# A nanobody against a Nocardia monooxygenase

## How the starting design sits

We begin with a nanobody that lies across a helical stretch of an antibiotic biosynthesis monooxygenase from Nocardia. The structures and effects described here are all predictions from a structural model, plausible but never measured.

The target: MPNIQLSAVIEIRPEFIADFERTVDDLTTAAAAEPGLLEYRIWRDRTDPHRFLILERYLDQQALDTHRALPTVQAFVTALPTWLAISSRAALHTTEEFGTIPLNTAVPTQS

The starting nanobody: EVQLVESGGGLVQAGGSLRLSCVASGIGSRLQVMAWYRQPPGNERDWVATISDVMIKYADSVKGRFTVSRDNAKNTLYLQMNSLEPEDTATYYCWDVWRFIWGQGTLVTVSS

Co-folded model of the target and the binder:
């Protein structure tokens, strides 16, 4: 069953940064109660303090639809256009998770 | 393939009215959170209004003069613009917030 992954690179107008961050913090905290919401994280660009990446991963389409119907999510998305700077960009992906690529961080030592 | 197409722009005298339309095609479902933006000549694109299932919001500069609405049966978003002023001159864009898709824009020119 493929997971659904969404990523959005958005730029927030300086006067709304605090409102935006507070709201996504609240949503991230609430995400722990959504059984089909596998990941909900926000990242800030190291070189542009007004630019953020929002990464969302859902078990399936039903989980995404359930998330989007929540009143708190609807309120957030309704407010978002007010907060956005001129050239926000987003990418919506549907992906299948191939699994985890193991990284071998230890080099065997000779005895 | 999802597309948004705006129409209804044109030249109008100050004090006049226009109604803009934004028709969505290829969406497979209904409109949800939609917004209007405008870009005055030589300026940045500015937010005008947002409509969702839970509320409607307007920029202060257009409150009382502009009305956003939608017809989900036709997948169409509307912007009724009344009492137009020269400062309302801009290219108007619709935006599907969930899909992050912009229309091509429709030009509104308000002459004094």
């Amino acid at each position: 069953m493929p997971n659904i992954q969404l990523s959005a690179v958005i730029e927030i107008r300086p006067e709304f940064i605090a409102d935006f961050e507070r709201t996504v913090d609240d949503l991230t905290t609430a995400a722990a109660a959504e059984p089909g919401l596998l990941e909900y994280r926000i990242w800030r660009d190291r070189t542009d303090p007004h630019r953020f990446l929002i990464l969302e991963r859902y078990l399936d389409q039903q989980a995404l639809d359930t998330h989007r119907a929540l009143p708190t999510v609807q309120a957030f998305v309704t407010a978002l256009p007010t907060w956005l700077a001129i050239s926000s960009r987003a990418a919506l992906h549907t992906t299948e998770e191939f699994g985890t690529i193991p990284l071998n961080t230890a080099v065997p030592t000779q005895s | 393939e999802v597309q948004l197409v705006e129409s209804g722009g044109g030249l109008v005298q100050a004090g006049g009215s226009l109604r803009l339309s934004c028709v969505a095609s290829g969406i497979g479902s209904r409109l949800q959170v939609m917004a209007w933006y405008r870009q005055p000549p030589g300026n940045e694109r500015d937010w005008v209004a947002t409509i969702s299932d839970v509320m409607i919001k307007y920029a202060d500069s257009v409150k009382g003069r502009f009305t956003v609405s939608r017809d989900n049966a036709k997948n169409t978003l509307y912007l009724q613009m009344n009492s137009l002023e020269p400062e309302d001159t801009a290219t108007y864009y619709c935006w599907d917030v969930w899909r992050f898709i912009w229309g091509q824009g429709t030009l509104v020119t308000v002459s004094s």

Residues are numbered sequentially along each chain, without an antibody numbering scheme.

The nanobody's CDR2 gathers around target Gln74 and Thr78, with Ser52 hydrogen-bonding to the threonine. Val33 in CDR1 and Val97 and Trp98 in CDR3 cover target Val77, while Phe100 reaches target Ile10, Arg89 and Ala90. The framework takes part too: Tyr37 and Trp47 rest on target Pro81, and Tyr37 hydrogen-bonds to its backbone.

Every substitution is in the nanobody, and each variant is built on and compared with the current lead, initially this design.

## Along the target's helical stretch

For V33M, in CDR1, the predicted outcome is a loss of affinity. Methionine touches target Val77 just as valine does, but the pose shifts, and the hydrogen bonds from binder Tyr37 and Ser52 disappear. The longer side chain may need more room than this spot offers.

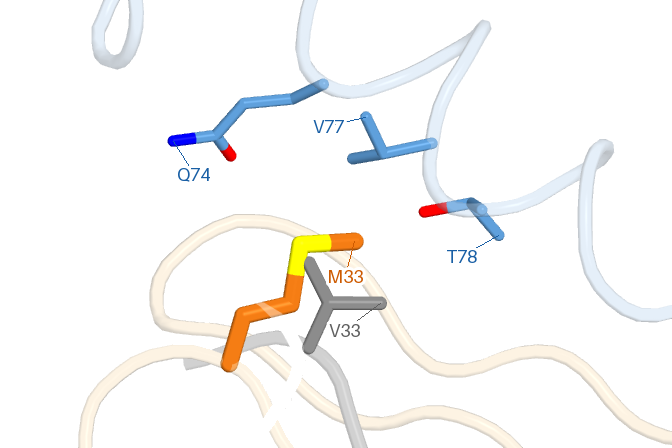
V33M beside target Gln74, Val77 and Thr78, with the old side chain gray, the new one orange and target residues blue. These views use one predicted model apiece and draw its polar contacts as dashes; the discussion ignores those that don't recur across predictions.

Following V97L+W98L, in CDR3, the nanobody is expected to bind more weakly. Leu97 keeps target Val77 but lets go of Pro81. Leu98 gains a backbone hydrogen bond to target Arg68, yet misses Val73, which the tryptophan covers. Binder Tyr37 also comes off target Pro81. Poorer hydrophobic coverage is a plausible cause, though we cannot assign it to either leucine.

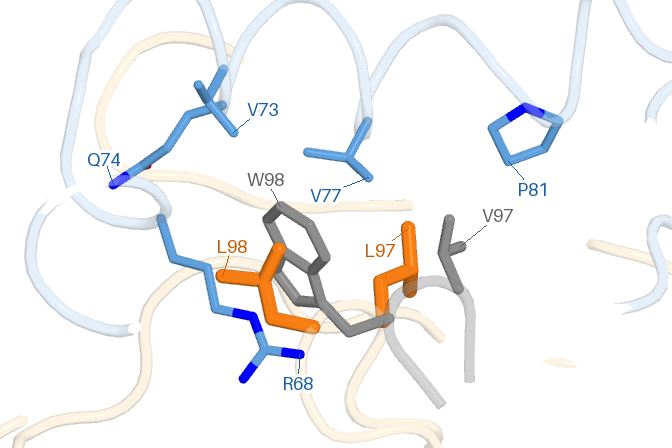
V97L+W98L with target Arg68, Val73, Gln74, Val77 and Pro81.

With V33Y, affinity for the target will probably decrease. Tyrosine keeps the contact with target Val77 and adds a hydrogen bond to Thr78, but binder Ser52 loses its own bond to that threonine, and Val54 and Val97 each lose packing. Taken with the methionine, this suggests that extra bulk at position 33 disturbs its neighbours.

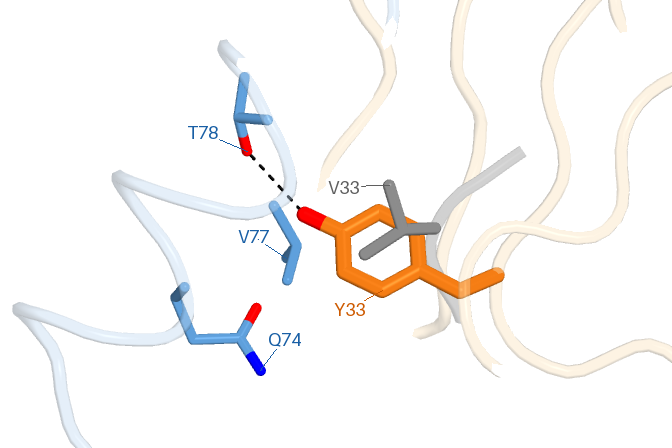
V33Y near target Gln74, Val77 and Thr78.

What happens to predicted binding with D53S+V97L is that it stays about level. In CDR2, Asp53 only grazes target Gln74, whereas serine hydrogen-bonds to it through both backbone and side chain. Leu97 again misses target Pro81, and binder Tyr37 leaves that proline as the pose shifts. A gain and a loss may be cancelling, and the starting design remains the current lead.

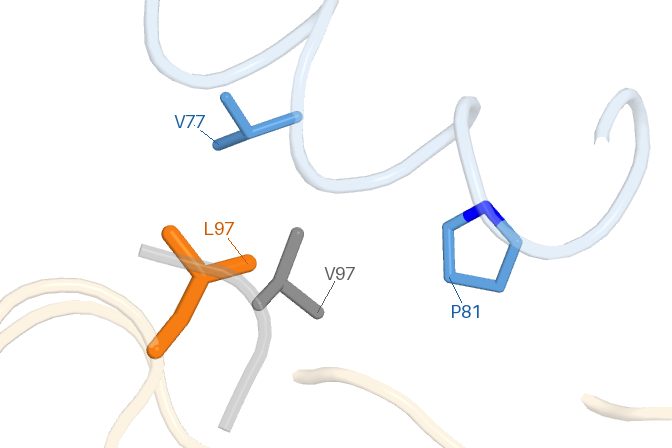
The V97L substitution with target Val77 and Pro81.

The sequence containing T50A+S52P is predicted to bind more loosely. Both original CDR2 residues lie against target Thr78, and their replacements hardly reach it. Proline has no hydroxyl to continue the serine's hydrogen bond, and it also constrains the backbone. The pose moves, and binder Val33, Val54 and Met55 lose their hold on the helix.

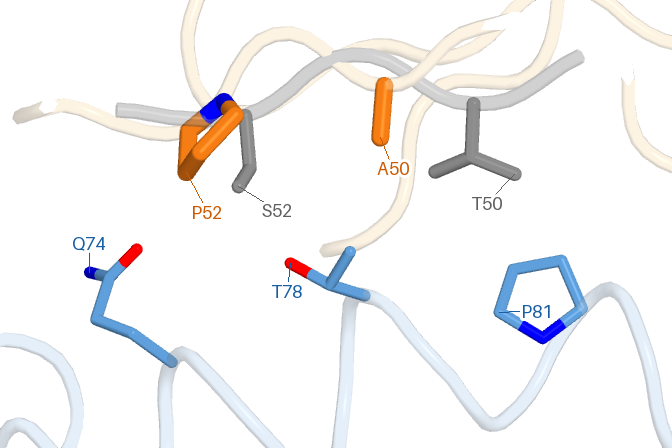
T50A+S52P facing target Gln74, Thr78 and Pro81.

For T50V, the predicted outcome is a gain of affinity. Valine is nearly the shape of threonine, with a methyl in place of the hydroxyl. It keeps target Thr78 and adds Pro81, whose nonpolar ring probably prefers the methyl. Binder Lys57 eases off target Thr78, but the framework gains: Tyr37 meets target Ser87, Arg45 meets Ser88, and Asp46 forms a salt bridge with Arg13. This variant becomes the current lead.

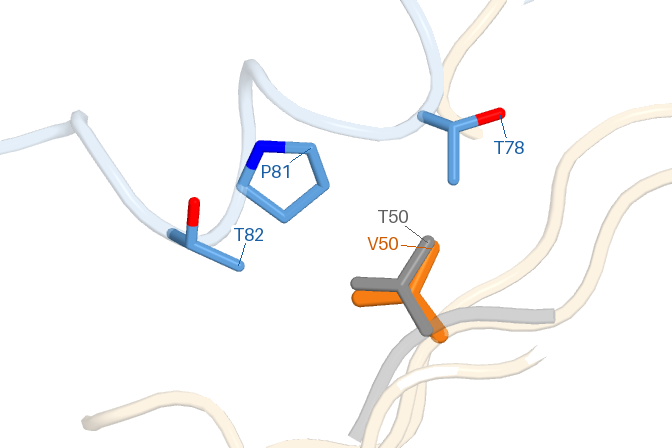
T50V with target Thr78, Pro81 and Thr82.

## The target's strands and the CDR2 contacts

Following F100V, the nanobody is expected to bind more weakly. In the current lead, this CDR3 phenylalanine spreads over target Ala8, Ile10, Ala90, Ala91 and Leu92, a hydrophobic patch formed mostly by strands. Valine reaches only Leu92, and the framework loses contact with target Ser87 and Ser88. Being hydrophobic is apparently not enough here without the size to span the patch.

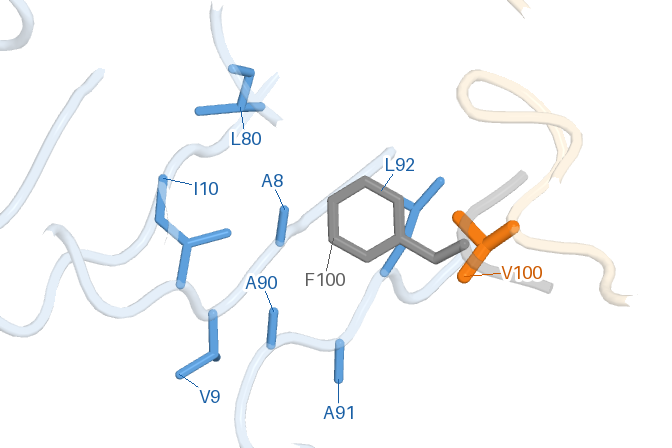
F100V among target Ala8, Val9, Ile10, Leu80, Ala90, Ala91 and Leu92.

In the event of S52Q, affinity will probably decrease sharply. Serine hydrogen-bonds to target Thr78. The longer glutamine still touches that residue but bonds to Gln74 instead, while binder Val54 loses Gln74 and Trp102 loses target Ser88. Hydrogen bonds are not interchangeable, and the short link to Thr78 seems to suit this loop much better.

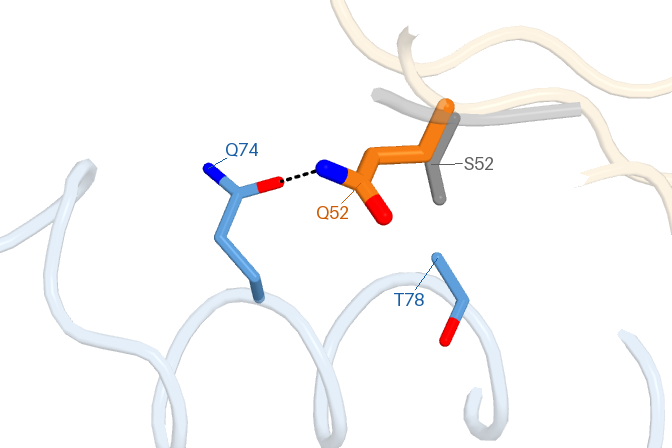
S52Q with target Gln74 and Thr78.

With F100R, predicted binding goes down steeply. Arginine gives up the whole hydrophobic patch and, in a shifted pose, ends up near target Arg68, positive charge beside positive charge. Binder Tyr37 loses both Pro81 and Ser87 on the target. CDR2 picks up contacts around target Gln74, but these apparently cannot replace what the phenyl ring provides.

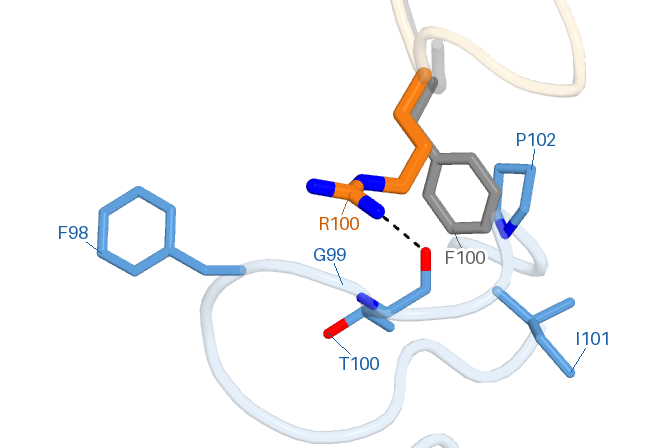
F100R, with the old binder laid onto the new pose and the target's Phe98, Gly99, Thr100, Ile101 and Pro102 drawn.

The sequence containing V50T+K57L binds more loosely in the model. Leu57 settles against target Thr78, which the lysine only brushes, but restoring Thr50 gives up target Pro81. Binder Arg45 and Trp102 also lose target Ser88. This agrees with the earlier advantage of valine at position 50, although the leucine's own effect is not separated out.

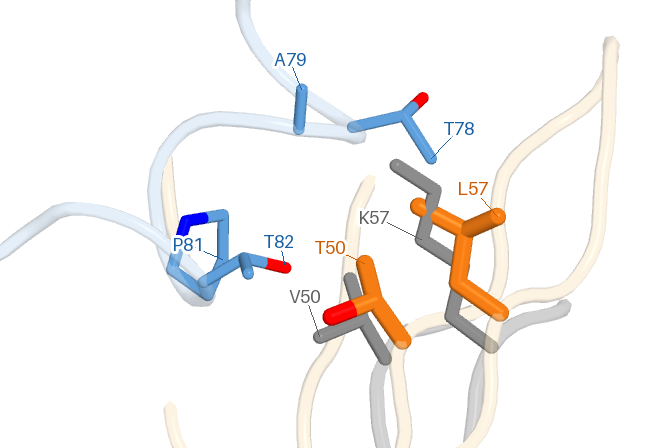
V50T+K57L beside target Thr78, Ala79, Pro81 and Thr82.

## CDR3 and the neighbouring loops

For R30T+W98F, the prediction is a gain of affinity. Position 30, in CDR1, has no lasting target contact with either side chain. Phe98 retains the tryptophan's packing on target Arg68, Val73 and Val77 and adds a backbone hydrogen bond to Arg68, while binder Val33 gains target Thr78. The smaller ring may fit better, but we cannot divide the credit between the substitutions.

The gain comes even though binder Tyr37 loses its bond to target Pro81 and binder Arg99 approaches the like-charged target Arg68. Both substitutions join T50V in the current lead.

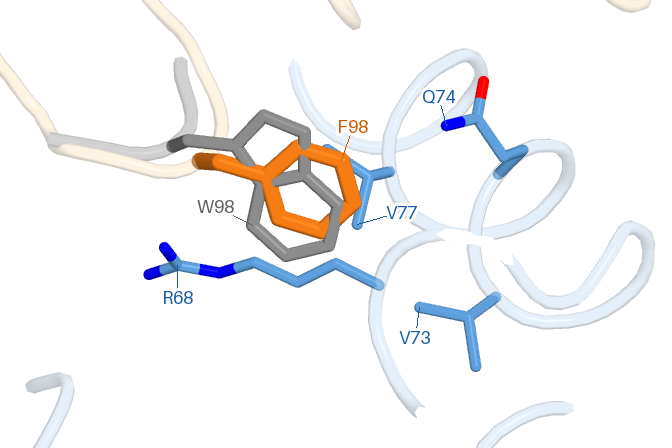
The W98F substitution with target Arg68, Val73, Gln74 and Val77.

Following F100V on this new background, the nanobody is again expected to bind more weakly. Of the hydrophobic patch, valine keeps only target Leu92, and binder Tyr37 loses its packing and hydrogen bond with target Ser87. Seeing the same result in two settings strengthens the case for a broad side chain here.

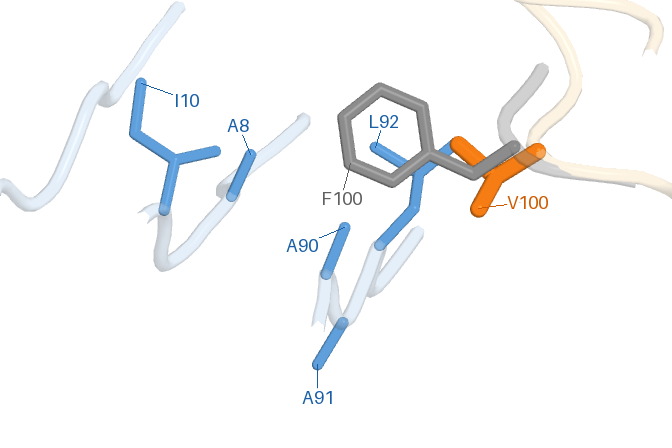
F100V against target Ala8, Ile10, Ala90, Ala91 and Leu92.

With A35V+D53E, affinity will probably decrease a great deal. In CDR1, Val35 presses on target Pro81, which the alanine now scarcely touches. Glu53, like the aspartate, merely skims target Gln74. Meanwhile, binder Tyr37 loses Pro81 and its bond to target Ser87. The valine may be crowding the tyrosine out, though the glutamate could also contribute.

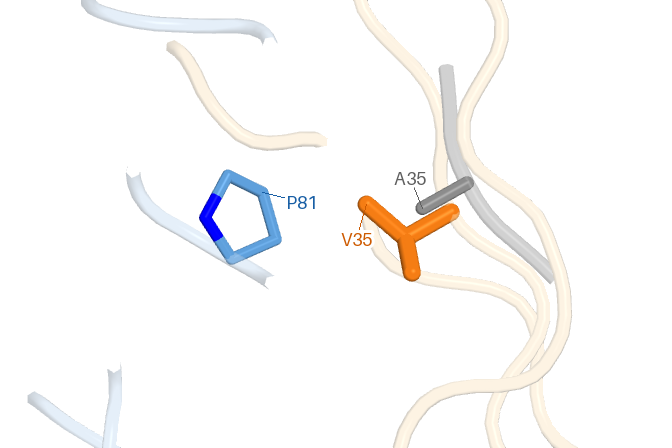
The A35V substitution next to target Pro81.

What happens to modelled binding with K57R+V97T is that it falls a long way. Arg57 loses even the lysine's faint contacts. Thr97 still touches target Val77 and Pro81, but brings a hydroxyl between nonpolar side chains, which may be costly. Binder Tyr37 regains its bond to the Pro81 backbone while losing target Ser87. The contacts alone do not explain so large a drop.

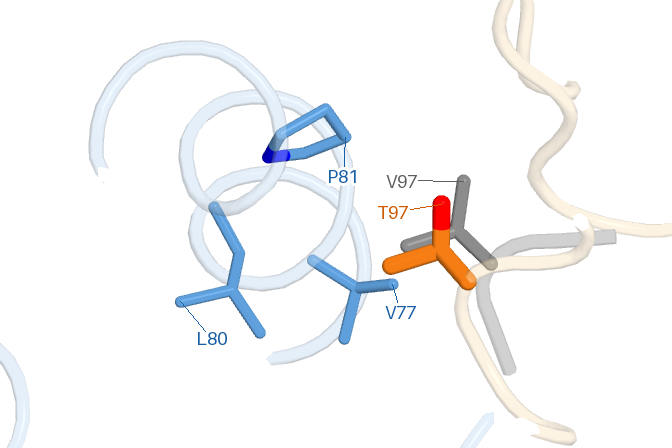
The V97T substitution with target Val77, Leu80 and Pro81.

The sequence containing V50T+F98Y is predicted to bind far more loosely. Thr50 once more misses target Pro81. Tyr98 hydrogen-bonds to the backbone of target Arg68 but no longer covers Val73, and the salt bridge from binder Asp46 to target Arg13 breaks. Each substitution adds a hydroxyl where the current lead has nonpolar packing, and both may contribute to the loss.

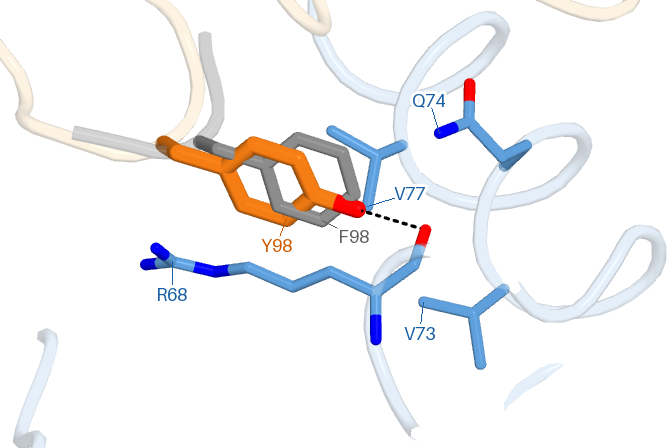
The F98Y substitution with target Arg68, Val73, Gln74 and Val77.

For G28S+D53S, the predicted outcome is a gain of affinity. Position 28, in CDR1, stays without a stable target contact. Ser53 hydrogen-bonds to target Gln74, which the aspartate hardly reaches, and this time the nanobody keeps Val97 and its other contacts. That bond is a plausible explanation, although Ser28 could help by shaping its loop. We carry both into the current lead.

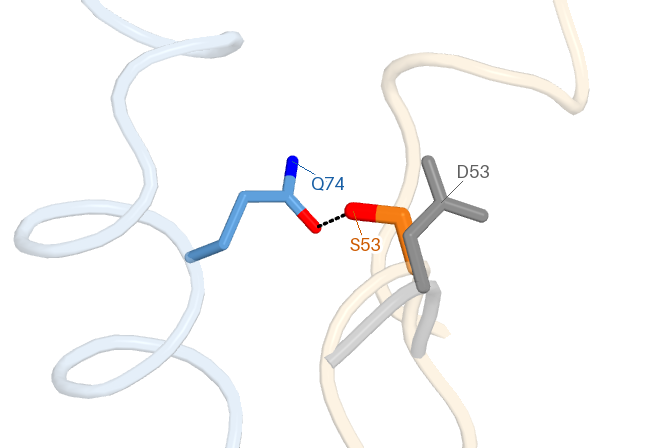
The D53S substitution beside target Gln74.

Following W95Y+F100M, the nanobody is expected to bind much more weakly. In CDR3, Trp95 rests on target Leu84, while tyrosine finds no consistent partner. Met100 only brushes target Ala90 and Leu92, leaving most of the hydrophobic patch behind, and binder Tyr37 comes away from target Pro81 and Ser87. The original large rings probably help seat this side of the nanobody, though their shares are unresolved.

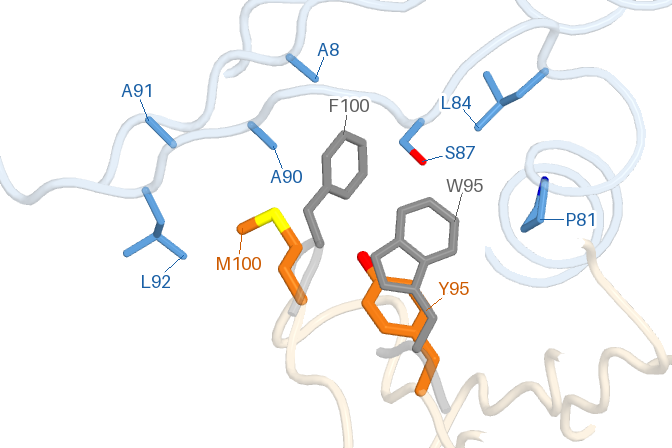
W95Y+F100M with target Ala8, Pro81, Leu84, Ser87, Ala90, Ala91 and Leu92.

## The interface as a whole

The best design overall carries G28S+R30T+T50V+D53S+W98F. Its predicted binding is far better than that of the starting design, and its interface is modelled with confidence. Binder Leu31, though never substituted, now lies against target Asp65 and Ala69 and makes a backbone hydrogen bond to Gln74.

Its sequence: EVQLVESGGGLVQAGGSLRLSCVASGISSTLQVMAWYRQPPGNERDWVAVISSVMIKYADSVKGRFTVSRDNAKNTLYLQMNSLEPEDTATYYCWDVFRFIWGQGTLVTVSS

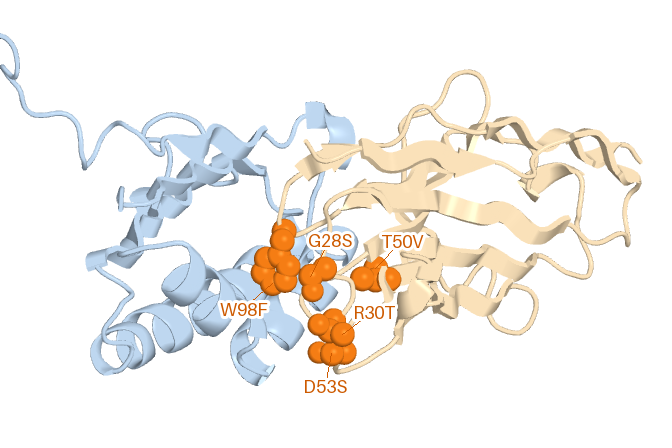
The whole final complex, with the target pale blue, the binder pale orange and the side chains that differ from the start as orange spheres.

So what does this target want from a binder? Over target Val77, Thr78 and Pro81, the predictions favor compact nonpolar side chains: valine at binder positions 33, 50 and 97. They favor short polar ones nearby, with Ser52 bonding to target Thr78 and, less certainly, Ser53 to Gln74.

On either flank they favor aromatic rings. Binder Phe98 covers target Arg68, Val73 and Val77, Trp95 rests on Leu84, and Phe100 spans the patch from Ala8 and Ile10 to Leu92. The framework completes the interface, with Tyr37 on target Pro81 and Ser87, Trp47 on Pro81 and Thr82, and Asp46 paired with Arg13.

The predictions argue against extra bulk at binder position 33, a long side chain at 52, and a small or positively charged one at 100. The paired substitutions also suggest caution about enlarging Ala35 or adding hydroxyls at 97 and 98. Throughout, a new hydrogen bond is favored only where the surrounding packing largely survives.